# Binding a bacterial YdhG-like domain

A proline sits on a strand of this bacterial YdhG-like domain-containing protein, within a site made of strands, loops and flanking helices. Facing it is a 64-residue, three-helix minibinder. All structures here are models, and every verdict on binding is computed rather than measured.

Target sequence: MPESDAAIAGRIHELVAEHAPQLTPKTWYSQPAYANKEGKVILFVESAAKFKTRYCTLGFSEDAALDDGEIWPTSFAVISVTAAVEKKIADLIVRAAG

Starting binder: SLNMTKEEAIKEYVEIMTNMFTGKGEYTEEVADFLVEADKLFTEADQEYIDAEVQRGLAEYYAQ

Computed backbone of the complex, before any changes:
């Protein structure tokens, strides 16, 4: 069963606070986001309710440090934040924050 | 367009965003629509104020 937008966003916030505490929460396009000390948004959460989708989105901006050759993912569908999903998100957060 | 004062919209926006960050409340399509419409009315200074208030709310939440 999918978790709510609020539950997923809240869990992502806890993971950011734990693994990339240098990032600052801010509002970006009416959605939760996290910026570096230069004020550049690195990652953001897009609610399922806003986009009428069956998943919440964890997204990464061009300022996220995820470059990997000629192609790399920048957007992920999140249905729920299980222990396995938490590990994957934490790894992405650490990498994105640089 | 919103049927409330700008000051009221800012307070509601801050509450909704703080709740989103802390995993509280329900983020319905109606709430999402409100946030989108309110965003159209806010200046850069309003956004800075909103961000500061959300950060204050988060700090209070996690200091409990």
């Amino acid at each position: 069963m999918p978790e709510s937008d609020a539950a997923i966003a809240g869990r992502i916030h806890e993971l950011v606070a734990e693994h990339a505490p240098q990032l600052t929460p801010k509002t970006w396009y009416s959605q939760p986001a996290y910026a570096n000390k230069e004020g550049k948004v690195i990652l953001f959460v897009e609610s399922a309710a806003k986009f009428k989708t069956r998943y919440c989105t964890l997204g990464f901006s061009e300022d996220a440090a995820l470059d990997d050759g000629e192609i790399w993912p920048t957007s992920f569908a999140v249905i729920s934040v299980t222990a396995a999903v938490e590990k994957k998100i934490a790894d992405l957060i650490v990498r994105a924050a640089g | 367009s919103l049927n409330m004062t700008k000051e009221e919209a800012i307070k509601e926006y801050v509450e909704i965003m703080t709740n989103m960050f802390t995993g509280k409340g329900e983020y319905t399509e109606e709430v999402a629509d409100f946030l989108v419409e309110a965003d159209k009315l806010f200046t850069e200074a309003d956004q800075e104020y909103i961000d500061a208030e959300v950060q204050r709310g988060l700090a209070e939440y996690y200091a409990q």

That proline is the target's Pro32. All substitutions are in the binder, and each variant is built on and compared with the best design so far. Substitutions carry forward only where stated.

## Helix 1 and the target's strands

What does glutamate in place of Met17 do?

Predicted affinity falls. From helix 1, methionine rests against the target's Thr27, Ser30, Gln31 and Pro32, whereas the glutamate variant cannot be placed reliably. Burying a carboxylate among these uncharged residues probably costs more in lost water contacts than it returns.

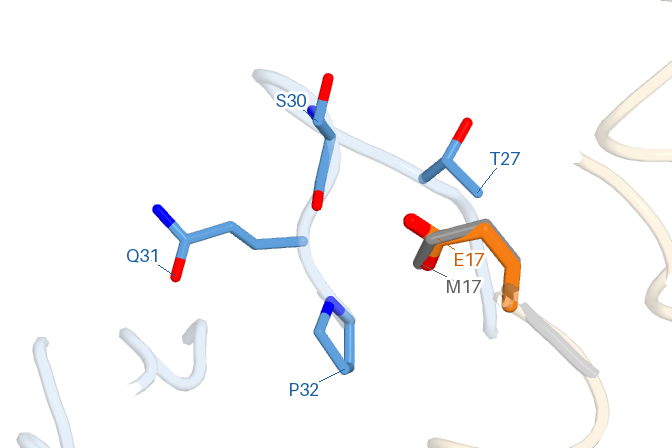
Glutamate (orange) in place of Met17 (gray), with the target's Thr27, Ser30, Gln31 and Pro32 in blue. Throughout, dashed lines are the polar contacts of just the one model drawn; only those that persist from model to model count as bonds in the text.

How does tyrosine in place of Phe21 fare?

Predicted affinity holds about level. Phenylalanine lies among the target's His13, Pro25, Lys26, Pro32 and Tyr34. Tyrosine keeps all but Lys26 and adds hydrogen bonds to target Thr27 and the backbones of Thr27 and Ala33. These may only just repay the cost of stripping water from its hydroxyl.

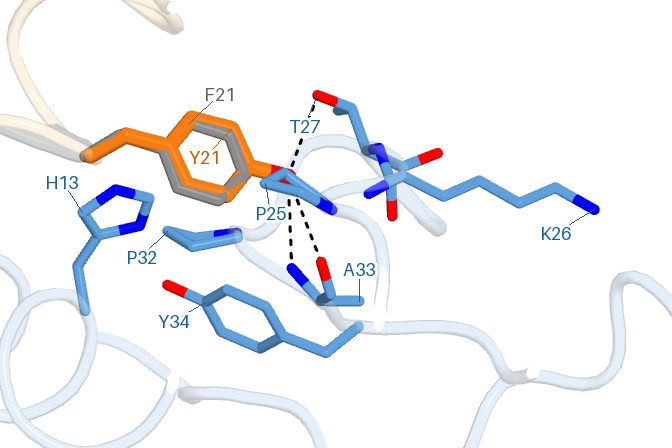
Tyrosine in place of Phe21, with target residues including His13, Thr27, Pro32 and Ala33.

## The binder's loop and the helix before it

What follows from phenylalanine in place of Tyr27?

Predicted affinity rises, and the substitution is kept. Either ring reaches from the binder's loop to the target's Asp5, Ser47 and Ala49, and binder Val36 now meets target Lys50. The hydroxyl had no hydrogen bond to the target, so removing it plausibly makes the ring easier to bury.

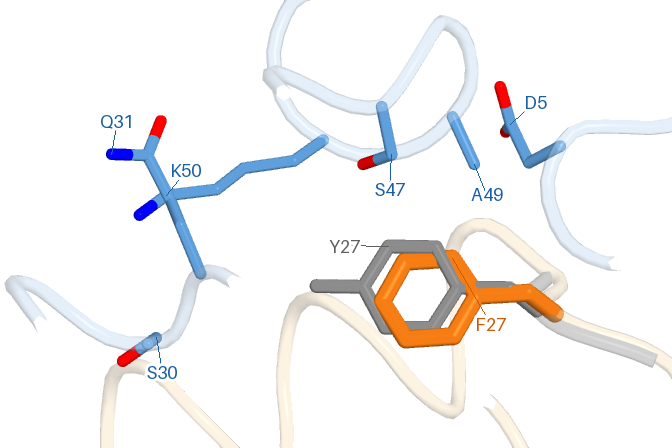
Phenylalanine in place of Tyr27, with target residues including Asp5, Ser47, Ala49 and Lys50.

What about glutamine in place of Gly25?

This lowers predicted affinity. Both residues only graze target Ala6, but contacts change elsewhere. Binder Phe27 trades target Ala49 for Ala6, and binder Leu35 and Val36 let go of the target, while binder Gln55 and Leu58 gain neighbors. Glycine may permit a loop shape that glutamine adopts less easily.

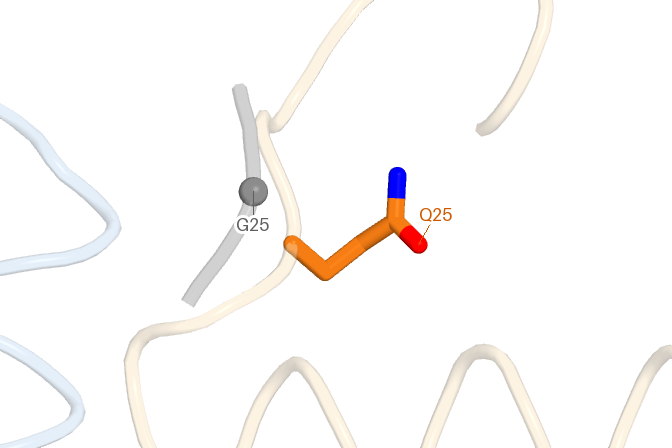
Glutamine in place of Gly25, with no target residue near enough to draw.

How does the design respond to arginine in place of Lys11?

There is no real change in predicted affinity. Neither side chain makes a lasting contact with the target from this spot on helix 1, and the positive charge is preserved.

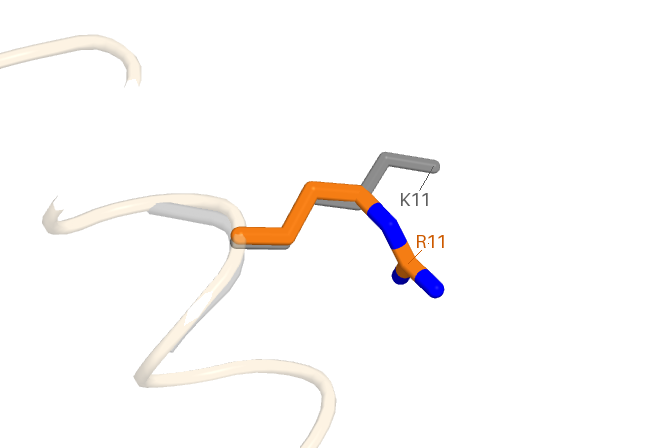
Arginine in place of Lys11, with no target residue in drawing range.

What happens with phenylalanine in place of Tyr13?

Predicted affinity stays much the same. Tyrosine leans on target Thr27, while phenylalanine meets target Ser30 in a shifted pose. Binder Phe27 and Ala32 gain target Ala6, and binder Phe21 forms a backbone hydrogen bond to target His13, but Met17 and Phe21 lose some packing. The changes appear to cancel.

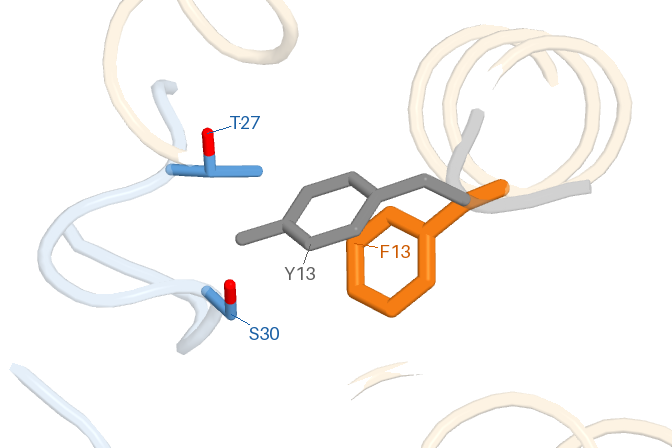
Phenylalanine in place of Tyr13, beside the target's Thr27 and Ser30.

## Helices 3 and 1 along the strands

Where does isoleucine in place of Gln55 leave the design?

Predicted affinity rises, making this the best design so far. Glutamine on helix 3 hydrogen-bonds to the backbone of target Pro25; isoleucine instead sits against target Thr24. Binder Phe27 also exchanges target Ser47 and Ala49 for Ala6. Nonpolar packing may be worth more here than a hydrogen bond that water can readily replace.

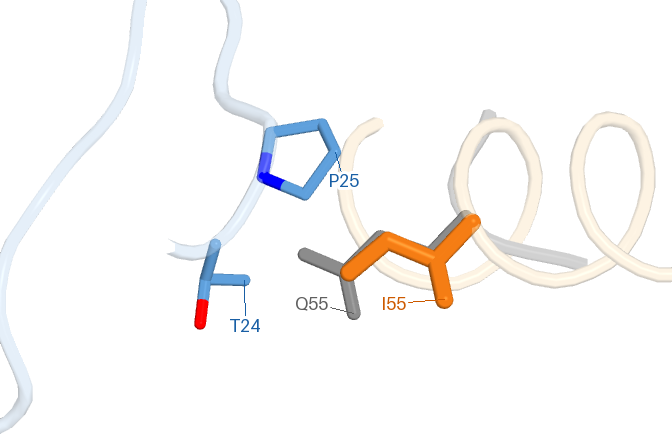
Isoleucine in place of Gln55, beside the target's Thr24 and Pro25.

What comes of histidine in place of Tyr13 together with arginine in place of Thr22?

The pair lowers predicted affinity. Tyrosine's packing against target Thr27 gives way to histidine's glancing contact with Thr27 and Ser30. Arginine, like threonine, hardly reaches target Gly10, and binder Met20 and Phe27 change neighbors. A smaller, more polar ring could be the cause, but neither substitution is tested alone.

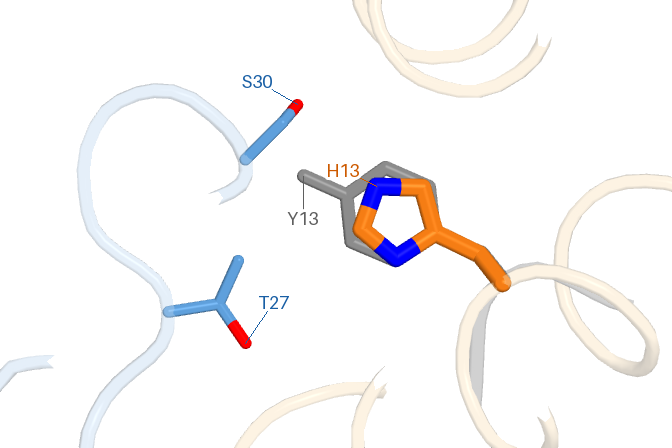
Histidine in place of Tyr13, near the target's Thr27 and Ser30.

What is the effect of arginine in place of Leu58?

Predicted affinity falls sharply. Leucine on helix 3 covers the rings of the target's His13 and Pro25, and with arginine no dependable bound arrangement emerges. A long, charged side chain seems poorly suited to this compact patch.

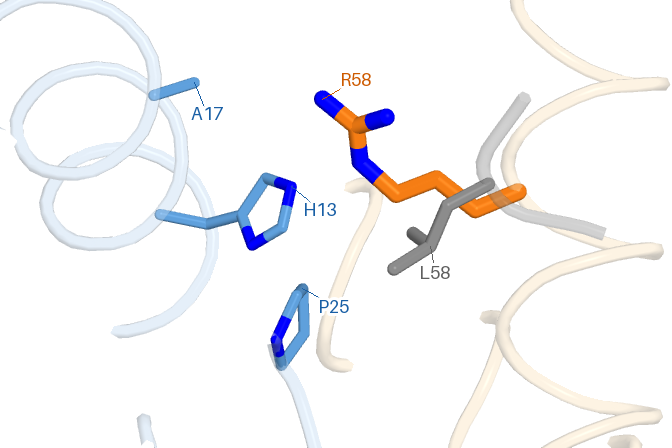
Arginine in place of Leu58, with the target's His13, Ala17 and Pro25.

How does lysine in place of Phe21 compare?

It brings a steep fall in predicted affinity. The phenyl ring nestles among the target's His13, Pro25, Pro32 and Tyr34, while the lysine variant's placement is uncertain. Lysine presumably forfeits ring-against-ring packing and puts a charge into a largely nonpolar pocket.

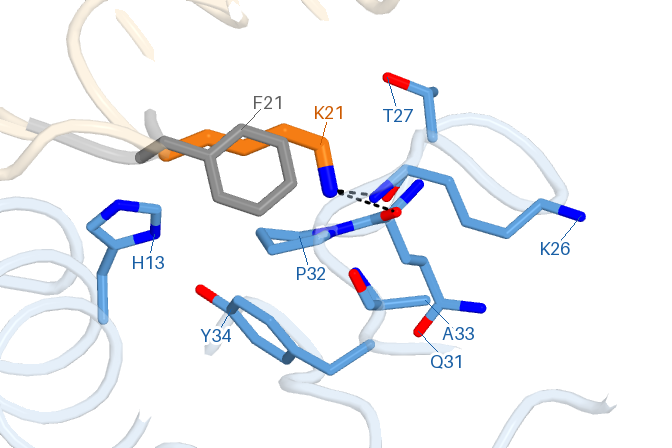
Lysine in place of Phe21, with target residues including His13, Lys26, Pro32 and Tyr34.

And tyrosine in place of Met17?

Predicted affinity falls a long way. Tyrosine retains methionine's contacts with the target's Thr27, Ser30, Gln31 and Pro32 and adds hydrogen bonds to the backbones of Ser30 and Gln31. Binder Gln47 and Asp51 also gain hydrogen bonds to target Thr27. These contacts do not explain the loss, though a rigid ring may strain a space that flexible methionine fits.

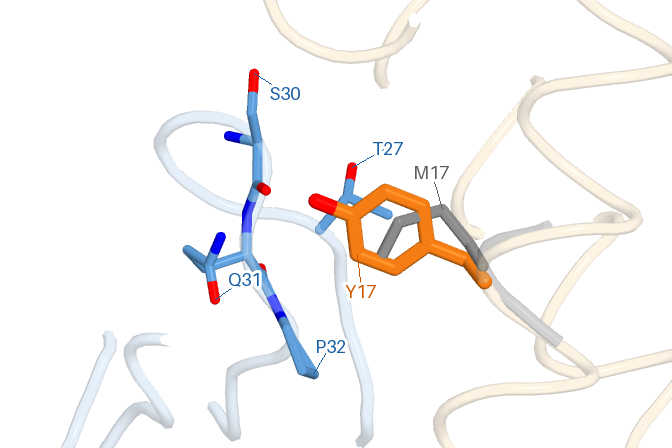
Tyrosine in place of Met17, with the target's Thr27, Ser30, Gln31 and Pro32.

## Around the target's Pro32 and Pro25

What results from leucine in place of Met20 plus glycine in place of Leu35?

Predicted affinity rises, and both substitutions carry forward. Leu20 keeps methionine's contact with target Pro32 and adds Ala6 and Ala9 on the target's helix. Position 35, on helix 2, loses its backbone hydrogen bond to target Ser30, while binder Tyr13 gains packing and a hydrogen bond there. Leucine may suit the small nonpolar alanines, but the credit belongs to the pair.

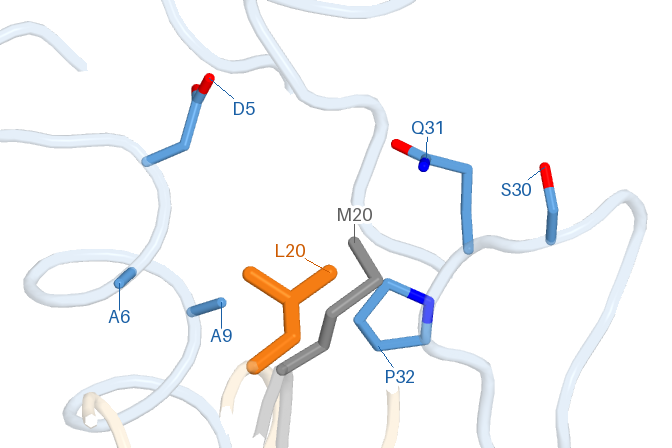
Leucine in place of Met20, with target residues including Ala6, Ala9, Ser30 and Pro32.

What happens when glycine in place of Phe21 accompanies glutamate in place of Asp39?

A large fall in predicted affinity follows. The variant has no trustworthy pose, and it lacks the ring that touched the target's His13, Pro25, Lys26, Pro32 and Tyr34. Asp39 only brushed the target's Tyr29 and Ser30, so the emptied pocket is the likelier cause, although the two effects cannot be separated.

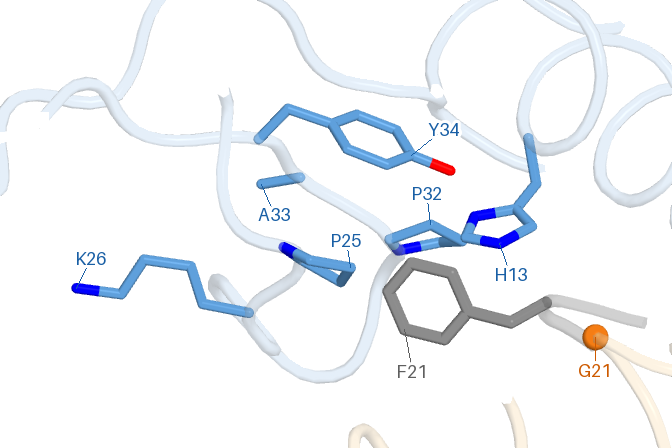
Glycine in place of Phe21, laid onto the earlier design's pose, with target residues including His13, Pro25, Pro32 and Tyr34.

What does isoleucine in place of Leu58 do?

It leaves predicted affinity about where it was. Both isomers lie against the target's His13 and Pro25. Binder Ile55 picks up target Pro25 and binder Tyr62 reaches target Glu14, while binder Phe21 loses target His13. Size and nonpolar character seem to matter more here than branching.

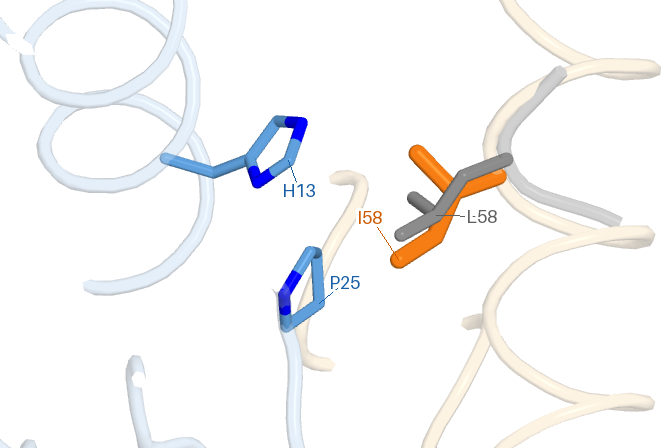
Isoleucine in place of Leu58, beside the target's His13 and Pro25.

How does phenylalanine in place of Leu20 turn out?

Predicted affinity falls steeply. Leucine fits between the target's Ala6, Ala9 and Pro32, but the phenylalanine variant finds no convincing position. Both side chains are nonpolar, which suggests that the ring is too bulky or rigid for the gap.

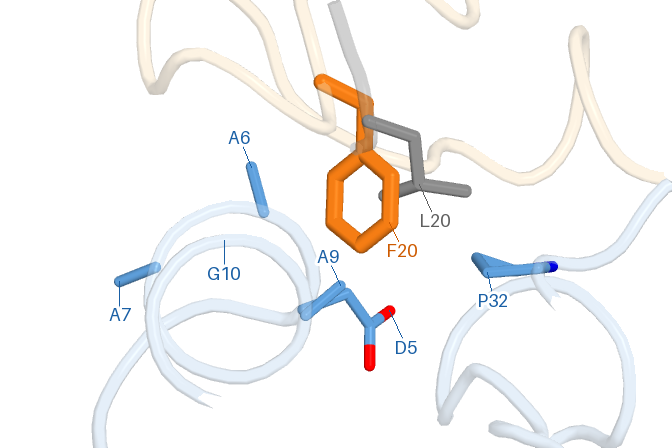
Phenylalanine in place of Leu20, laid onto the earlier design's pose, with target residues including Ala6, Ala9 and Pro32.

## The flanks of the interface

What about tryptophan in place of Tyr13 combined with glutamate in place of Asp51?

Together they lower predicted affinity greatly. Tyr13 touches the target's Thr27 and Ser30 and hydrogen-bonds to the Ser30 backbone. Asp51 lies against target Lys26 and hydrogen-bonds to the backbone of target Thr27. With both enlarged, the complex cannot be modeled with confidence. Either substitution could upset these distance-sensitive bonds.

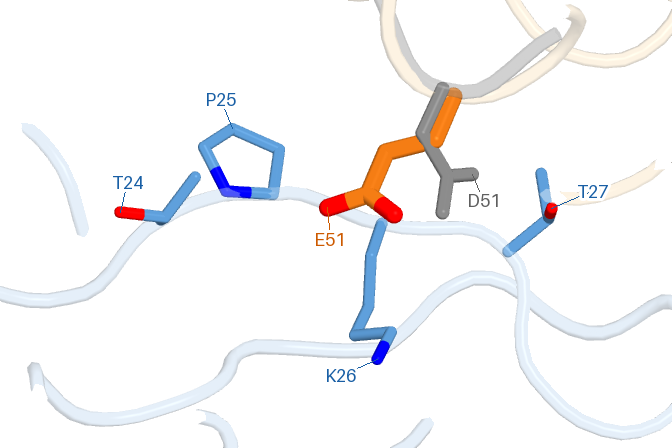
Glutamate in place of Asp51, with the target's Thr24, Pro25, Lys26 and Thr27.

What is the effect of lysine in place of Val31?

Predicted affinity rises, and lysine is retained. Neither residue consistently touches the target from this helix 2 position, so direct contacts offer no explanation. Lysine generally suits helices and exposed surfaces better than valine does, and it might steady the binder.

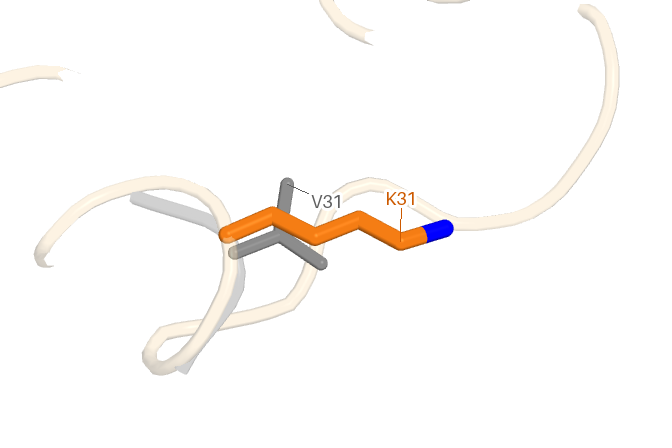
Lysine in place of Val31, with no target residue close enough to show.

How does alanine in place of Phe27 fare?

Predicted affinity falls heavily. Phenylalanine spans the target's Asp5, Ser47 and Ala49, whereas alanine reaches only Asp5. Binder Leu20 also loses target Ala9, and binder Phe21 loses the target's His13 and Lys26. The loop's ring therefore seems to help seat helix 1.

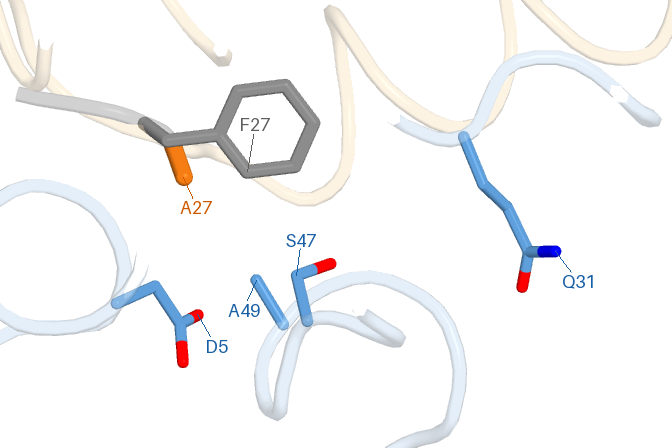
Alanine in place of Phe27, with the target's Asp5, Gln31, Ser47 and Ala49.

## The whole interface

The best design overall has far higher predicted affinity than the start, and its interface is modeled with confidence. Its new residues are Leu20, Phe27, Lys31, Gly35 and Ile55.

Final binder: SLNMTKEEAIKEYVEIMTNLFTGKGEFTEEKADFGVEADKLFTEADQEYIDAEVIRGLAEYYAQ

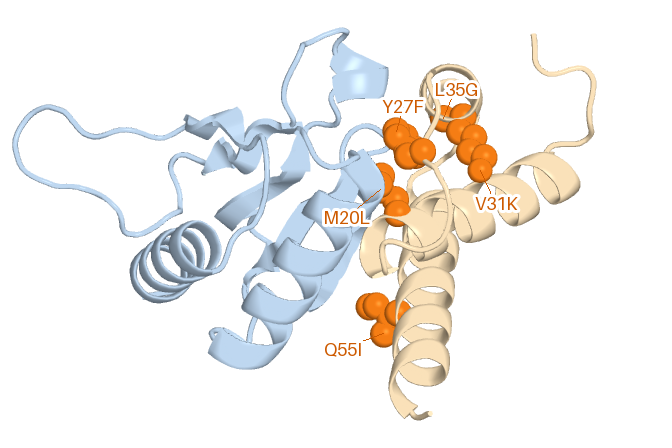
The final complex, with the target pale blue, the binder pale orange and side chains that differ from the start as orange spheres.

The predictions favor a closely fitted nonpolar surface over the target's Pro32, Pro25 and His13, carried by binder positions 17, 20, 21 and 58. Position 21 calls for an aromatic ring, either phenylalanine or tyrosine. Position 17 does best with flexible methionine, and 58 accepts leucine or isoleucine. Leucine is favored at 20, though its gain is seen only together with Gly35.

Around that core, the models prefer phenylalanine at binder position 27, facing the target's Asp5, Ser47 and Ala49, along with isoleucine at 55 and lysine at 31. Tyrosine or phenylalanine serves at 13, and the binder's Gly25 and hydrogen-bonding Asp51 look worth keeping.

The predictions argue against glutamate at 17, lysine at 21 and arginine at 58, all charges in the core, as well as rings at 17 or 20 and removal of the ring at 27. Added hydrogen bonds do not by themselves raise predicted affinity here; the favored side chains appear to be those whose size and nonpolar surface match the space available.